Side-chain swaps in a minibinder against a DtxR-type helix-turn-helix protein

The target, an HTH DtxR-type domain-containing protein from the Terrabacteria group: MLNMKRTESQENYLETILLLSKKKPVVRSVDIANELGFSKPSISIAVKNLKEHEYITVTPEGYIYLTQTGFQIAQNVYERHQVLTDALMKLGVPAETAEEDACRIEHIISDATFTAIKEHLHTK

The starting binder, 91 residues long: SAEDLSPEERERALARIQEEIKERLARSSTLEEKIEAVEEILLRNADVLLEADFSHFAQQLAFFMPDQEKAVKVAFEVAEELIEEARRRRQ

Co-folded model of the target and the binder:
């Protein structure tokens, strides 16, 4: 039984890998564990899952790289986070709450809804 | 080659390459200049890079592009072109 759909957990890991790749020359499982505050066994399971779905590759040294598909997912989530936070703040939500609520919803809204929100911001 | 380096030597090489890319991208004004910088740096260091490394460093271009779909497409097209060119130089 194959799970062909990515999960909210997968998206969170991929976004984290993207952000770490901006800061560090290499990204390893320990970097993800430290960033998210998760246990090493939990991260090991997640990395194996992402590798099985071909969202990442892992070199013999343990360096984690995003594939084209993984990168596209990570970039999409990252953009959703930024646009949703901005939209909520423009609706009058305080910045801290807007950030938290954006995190809660960025993984689950439809592409159609996100696109409508993004376009609304551009029309001002 | 990348296979001849210890993990420590390879990590140091990757760190040096990333720093050079960051500096060149910060000084570059246009997307074309940024692409050329990434291409030049990666091809000069091709002997220590795996194919995944080309994709990783080319992905840095995406952070300078406002259109996400174009950013992903450009990053992977640049990576594919560099991998092909690196292979040609080894022949």
């Amino acid at each position: 039984m194959l799970n062909m759909k990515r999960t909210e957990s997968q998206e969170n890991y991929l976004e984290t890998i993207l952000l770490l790749s901006k800061k560090k020359p290499v990204v390893r499982s320990v970097d993800i564990a430290n960033e998210l505050g998760f246990s090493k066994p939990s991260i090991s399971i997640a990395v194996k899952n992402l590798k099985e779905h071909e969202y990442i590759t892992v070199t013999p040294e343990g360096y984690i790289y995003l594939t084209q598909t993984g990168f596209q997912i990570a970039q999409n989530v990252y953009e959703r986070h930024q646009v949703l936070t901005d939209a909520l703040m423009k609706l009058g939500v305080p910045a801290e709450t807007a950030e938290e609520d954006a995190c809660r919803i960025e993984h689950i809204i439809s592409d159609a809804t996100f696109t409508a929100i993004k376009e609304h911001l551009h029309t001002k | 080659s990348a296979e001849d380096l210890s993990p420590e030597e390879r990590e140091r090489a990757l760190a040096r390459i990333q720093e050079e890319i960051k500096e060149r991208l910060a000084r570059s004004s246009t997307l074309e200049e940024k692409i050329e910088a990434v291409e030049e740096i990666l091809l000069r260091n091709a002997d220590v890079l795996l194919e995944a490394d080309f994709s990783h460093f080319a992905q840095q271009l995406a952070f300078f592009m406002p259109d996400q779909e174009k950013a992903v497409k450009v990053a992977f097209e640049v990576a594919e072109e560099l991998i092909e060119e690196a292979r040609r130089r080894r022949q």

The site spanned the target's helix bearing Leu18 to Lys22, the loop around Pro25, the strand holding Tyr65, and the helix running through Phe71 to Glu79. The binder faced it with helices 1, 3 and 4. All structures and outcomes here were predicted by modelling, and none was checked by experiment. Each round was compared with the reference, the best design up to that point.

Round 1 tried A52E in binder helix 3, which ranked higher and became the reference. Ala52 had rested against the target's Tyr65, and the longer glutamate reached Thr59 as well. The binder's Arg10 and Asp53 also gained packing on the target's Tyr63 and Tyr65, respectively, so the benefit may have come from a closer fit along these strands.

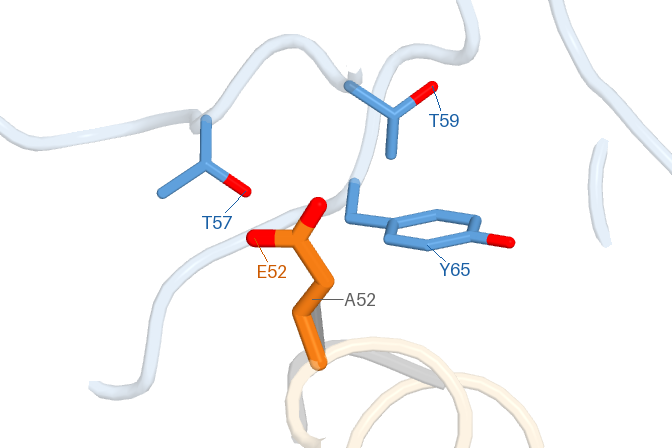
A52E beside the target's Thr57, Thr59 and Tyr65, with the old side chain in gray, the new one in orange and target residues in blue. In every panel, a dashed line is a polar contact in that particular model; only those that persist from model to model count as bonds in the text.

In round 2, F63W in helix 3 was predicted to be harmless but was not kept. Phe63 had lain against the target's Leu18 and Lys22, while tryptophan held only Lys22. The binder's Gln18 also lost contacts with the target loop. A large ring on the hydrocarbon stem of the lysine apparently sufficed.

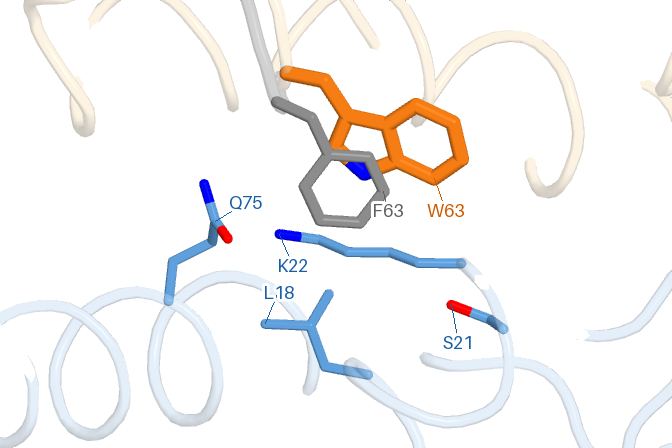
F63W with the target's Leu18, Ser21, Lys22 and Gln75.

Q68N, in helix 4, left the ranking about level in round 3. The binder's Gln68 had hydrogen-bonded to the target's Gln75 and packed against both Gln75 and Glu79. The shorter amide traded the Glu79 packing for a hydrogen bond, seemingly an even exchange, and glutamine stayed.

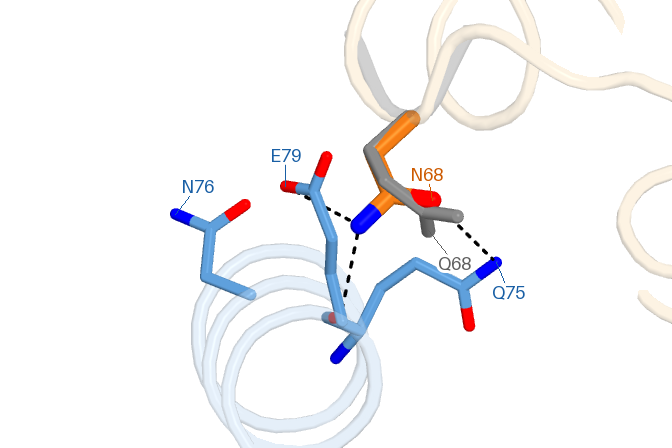
Q68N with the target's Gln75, Asn76 and Glu79.

Round 4 brought E52R, which ranked lower. Arginine touched the same target residues as glutamate, Thr59 and Tyr65, but the binder's Arg10 lost its salt bridge to the target's Glu61 and its packing on Tyr63. A second long, positive side chain in this area may have displaced Arg10.

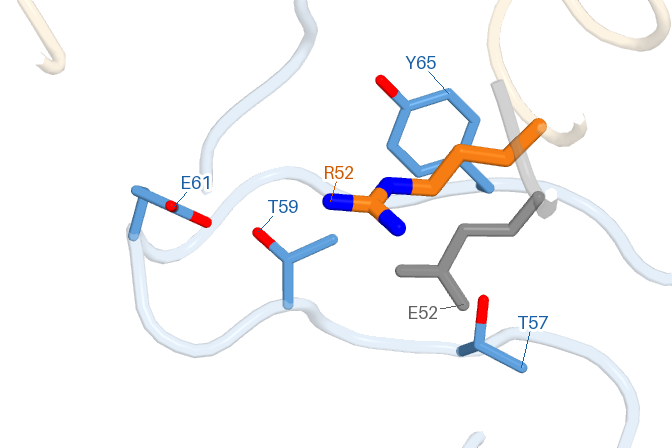
E52R with the target's Thr57, Thr59, Glu61 and Tyr65.

The round 5 swap, L14P, was predicted to be very harmful. Leu14 had sat against the target's Val26 and Tyr63, and with proline the binder could not be placed reliably. Proline lacks the backbone NH that a helix needs, so it probably distorted helix 1 besides removing a hydrophobic contact.

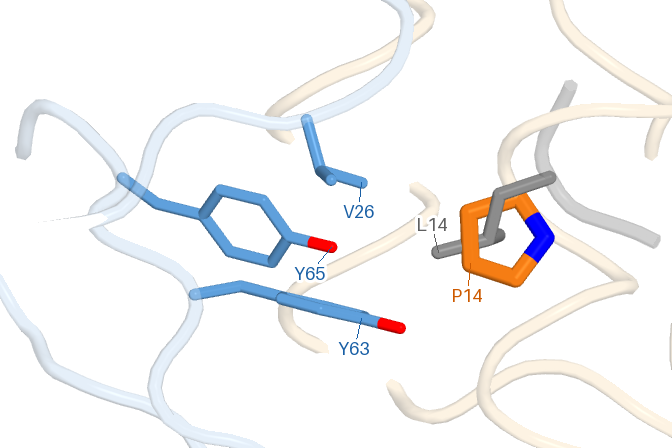
L14P with the target's Val26, Tyr63 and Tyr65.

A71V ranked lower in round 6. Ala71, in helix 4, had only grazed the target's Gln75, and valine made no lasting contact. The binder's Gln68 and Val72 lost packing on the target's Glu79 and Gln72, respectively, suggesting that the branched side chain disturbed how the helix sat.

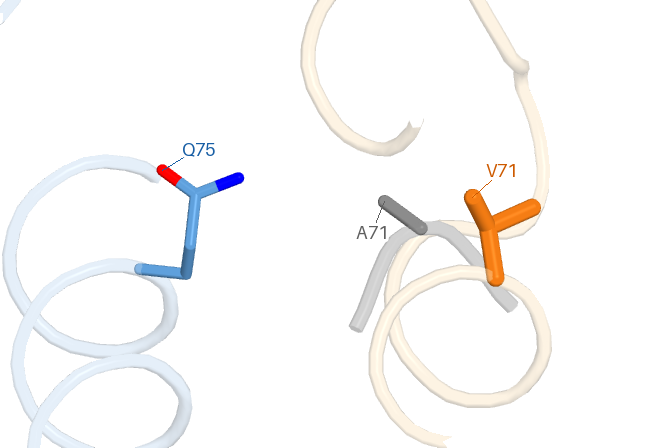
A71V near the target's Gln75.

Round 7 tested A71L, and the design ranked far lower. Where alanine had brushed the target's Gln75, leucine left no dependable model of the complex. Leucine suits helices well, so the likelier trouble was bulk, either at the interface or within the binder.

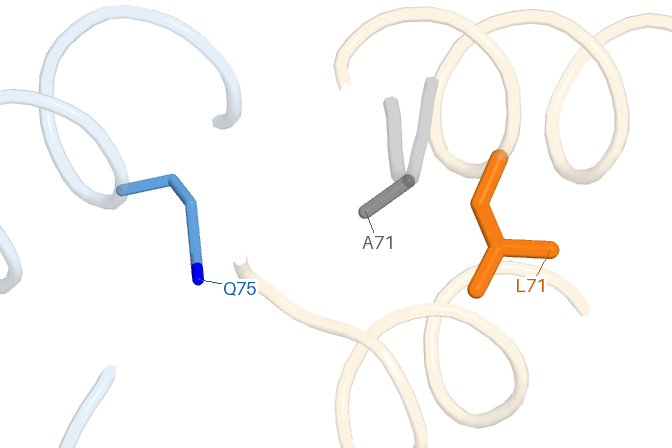
A71L near the target's Gln75.

With E52P in round 8, the ranking hardly moved, and glutamate was retained. Proline kept the target's Tyr65 but not Thr59, and the binder's Arg10 lost its bridge to Glu61. Position 52 therefore did not seem to need a negative charge, nor could loss of that bridge alone explain the arginine result. Arg10 did stay on the target's Tyr63 this time, which may have mattered more.

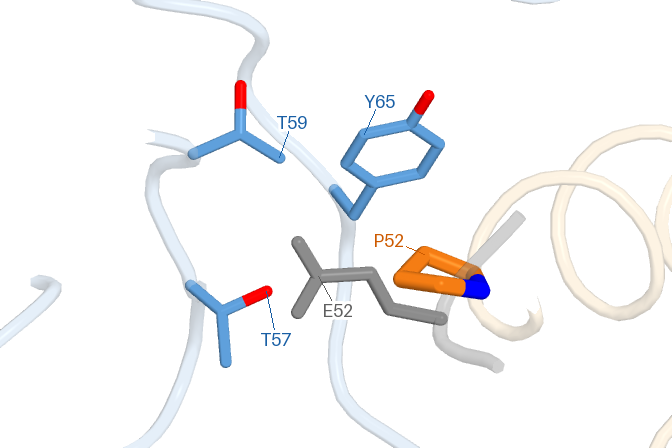
E52P with the target's Thr57, Thr59 and Tyr65.

F63V was predicted to be harmful in round 9. Valine held neither of phenylalanine's target partners, Leu18 and Lys22, and the binder's Gln18 and Gln68 lost contacts too. Since tryptophan had been tolerated, the position probably needed a side chain large enough to reach the target helix.

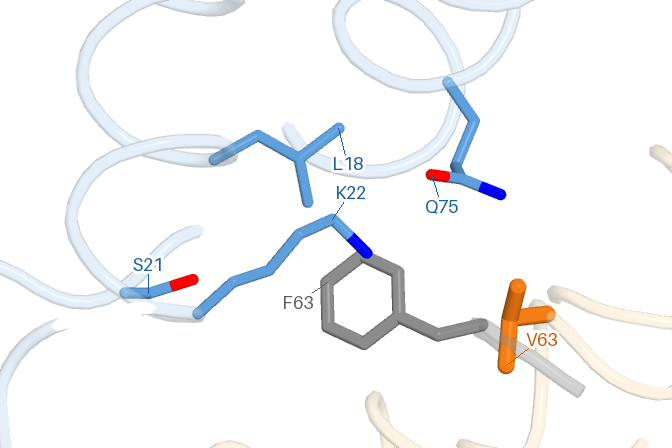
F63V with the target's Leu18, Ser21, Lys22 and Gln75.

Round 10 made the swap F76E in helix 4, with a neutral result, and it was not adopted. The ring had covered the target's Thr67, Gln68 and Phe71. Glutamate met only Gln68 but added a hydrogen bond to it, while the binder's Ala75 moved against Phe71. These gains may have offset the lost packing.

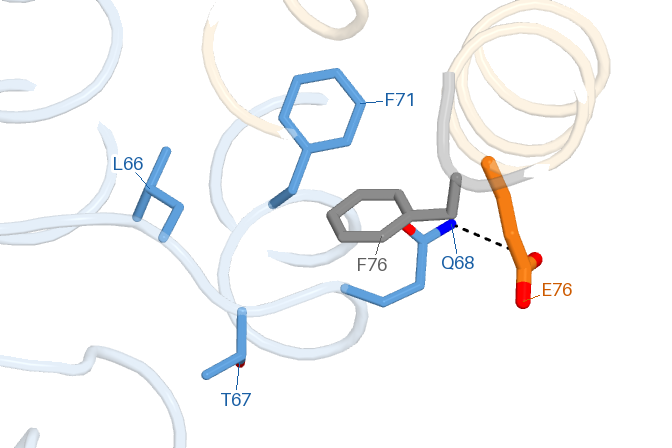
F76E with the target's Leu66, Thr67, Gln68 and Phe71.

D53F, in helix 3, ranked much lower in round 11. Asp53 had both packed on the target's Tyr65 and hydrogen-bonded to it, whereas phenylalanine gave no trustworthy placement of the binder. The ring could not make that bond and may also have been too large, and this swap could not separate the two causes.

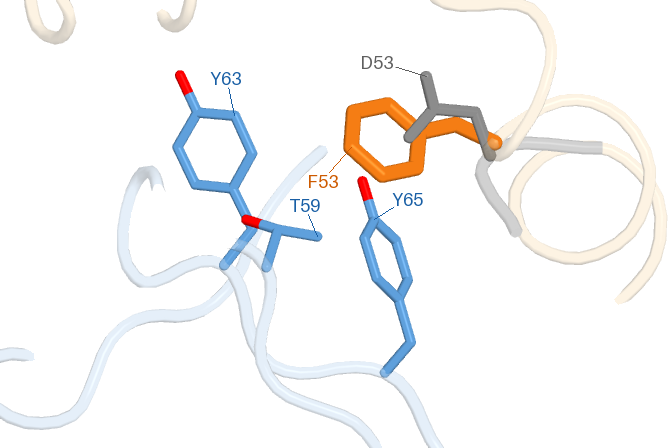
D53F with the target's Thr59, Tyr63 and Tyr65.

In round 12, Q68A was predicted to be very helpful, and it joined A52E in the reference. Alanine gave up the hydrogen bond to the target's Gln75 but nestled against Gln75, Asn76 and Glu79. Elsewhere, the binder's Arg10 and Gln60 gained hydrogen bonds to the target's Tyr65 and Ser21, respectively, though Glu52 slipped off Thr59. A methyl group plausibly let the two helices approach more closely than either amide had allowed.

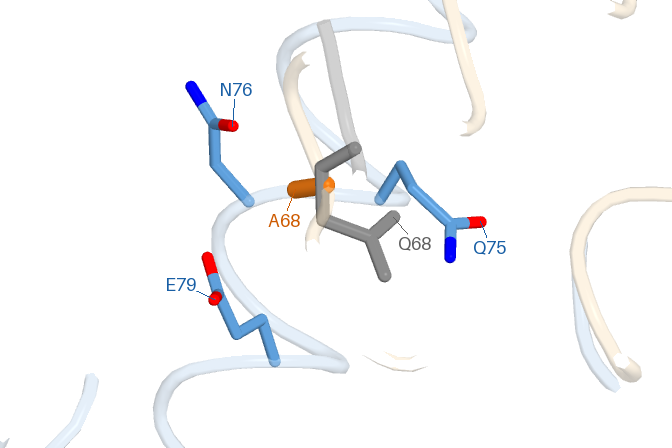
Q68A with the target's Gln75, Asn76 and Glu79.

P7F, in helix 1, made little difference in round 13 and was set aside. Pro7 had scarcely reached the target's Tyr63, while phenylalanine lay against Pro60 and Glu61. The added contact brought no evident reward, perhaps because it fell at the rim of the site.

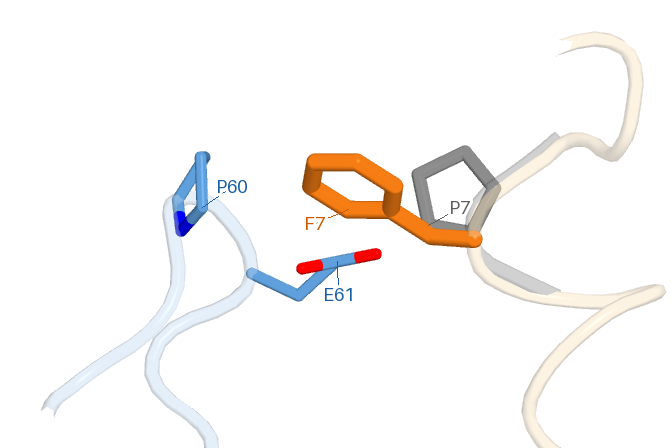
P7F with the target's Pro60 and Glu61.

Round 14 introduced Q18F in helix 1, which ranked higher and was carried into the reference. Gln18 had hydrogen-bonded to the target backbone at Ser21 and Lys24 and touched Pro25. Phenylalanine instead spread across Lys23, Lys24 and Pro25, and the binder's His56 and Gln60 gained hydrogen bonds to the target backbone at Pro25 and Ser21, respectively. Proline and the stems of lysines offer nonpolar surface, which likely suited a flat ring.

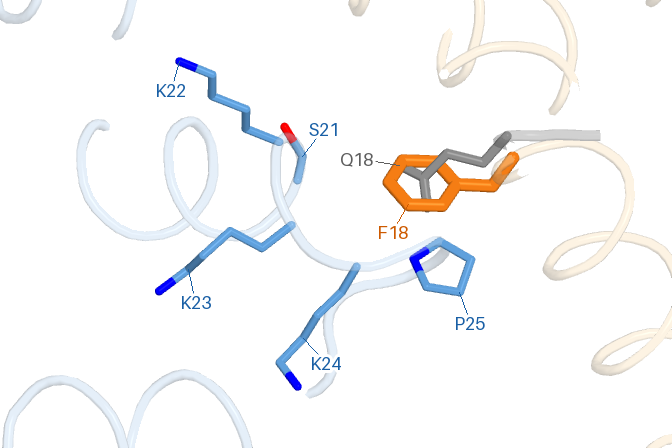
Q18F with the target's Ser21 through Pro25.

F18H ranked about even with the reference in round 15, so phenylalanine remained. Histidine lost the packing on the target's Lys23, kept Lys24 and Pro25, and hydrogen-bonded to the backbone at Ser21, Lys22 and Lys24. A smaller, polar ring seemed able to do the same job.

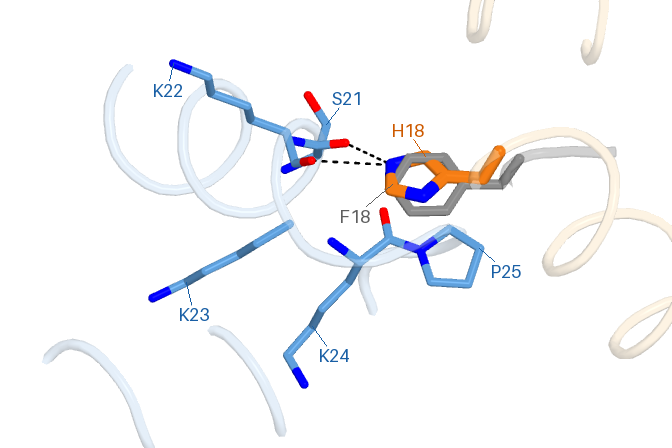
F18H with the target's Ser21 through Pro25.

In round 16, F18Y was predicted to be harmless, and the reference stood. Tyrosine preserved phenylalanine's packing and added hydrogen bonds to the target backbone from Ser21 to Lys24, without a clear gain. All three rings performed alike, which pointed to ring packing as the useful feature.

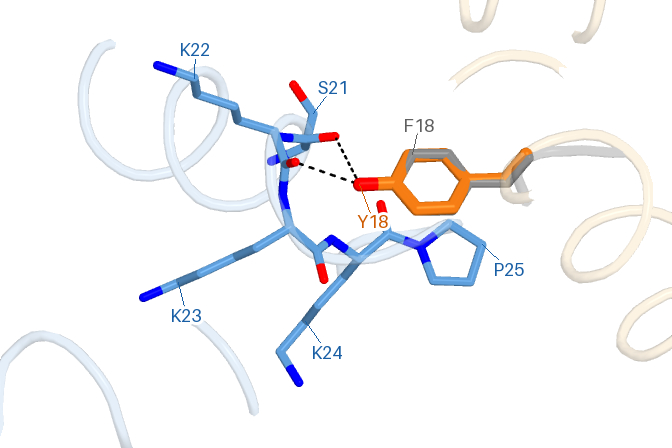
F18Y with the target's Ser21 through Pro25.

The best design was Q18F+A52E+Q68A, which ranked far higher than the start and had a confidently modelled interface.

Its sequence: SAEDLSPEERERALARIFEEIKERLARSSTLEEKIEAVEEILLRNADVLLEEDFSHFAQQLAFFMPDAEKAVKVAFEVAEELIEEARRRRQ

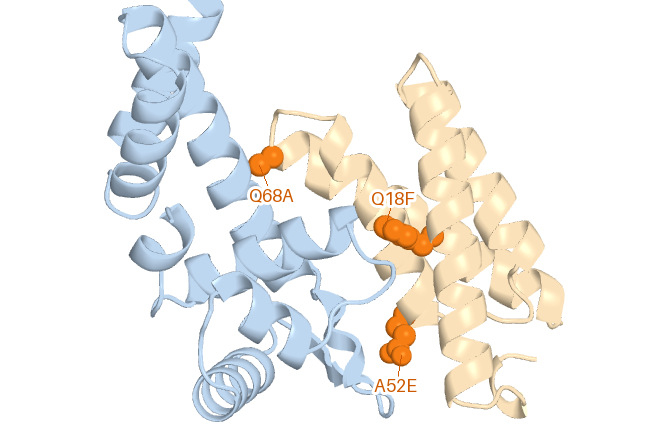
The final complex, with the target in pale blue, the binder in pale orange and the side chains that differ from the start as orange spheres.

Against the target's Gln75 to Glu79 stretch, the predictions favored small side chains: alanine at binder position 68, which gave the largest gain, and alanine at 71. They favored a ring at binder position 18 over the target's Lys23 to Pro25, and a large aromatic at 63 against Lys22. At the target's strands, they favored keeping the binder's Leu14 on Tyr63 and Asp53 bonded to Tyr65, with glutamate at 52, where proline also served. The binder's Gln59, Ala62, Val72 and Ala75 surrounded the target's Phe71 in the final model, but were never varied.

The choices to avoid, by these predictions, were proline at binder position 14, arginine at 52, phenylalanine at 53, valine at 63, and valine or leucine at 71. Extra hydrogen bonds from positions 18, 68 and 76 brought no clear benefit, so the models appeared to favor a well-fitting side chain over added polar contacts.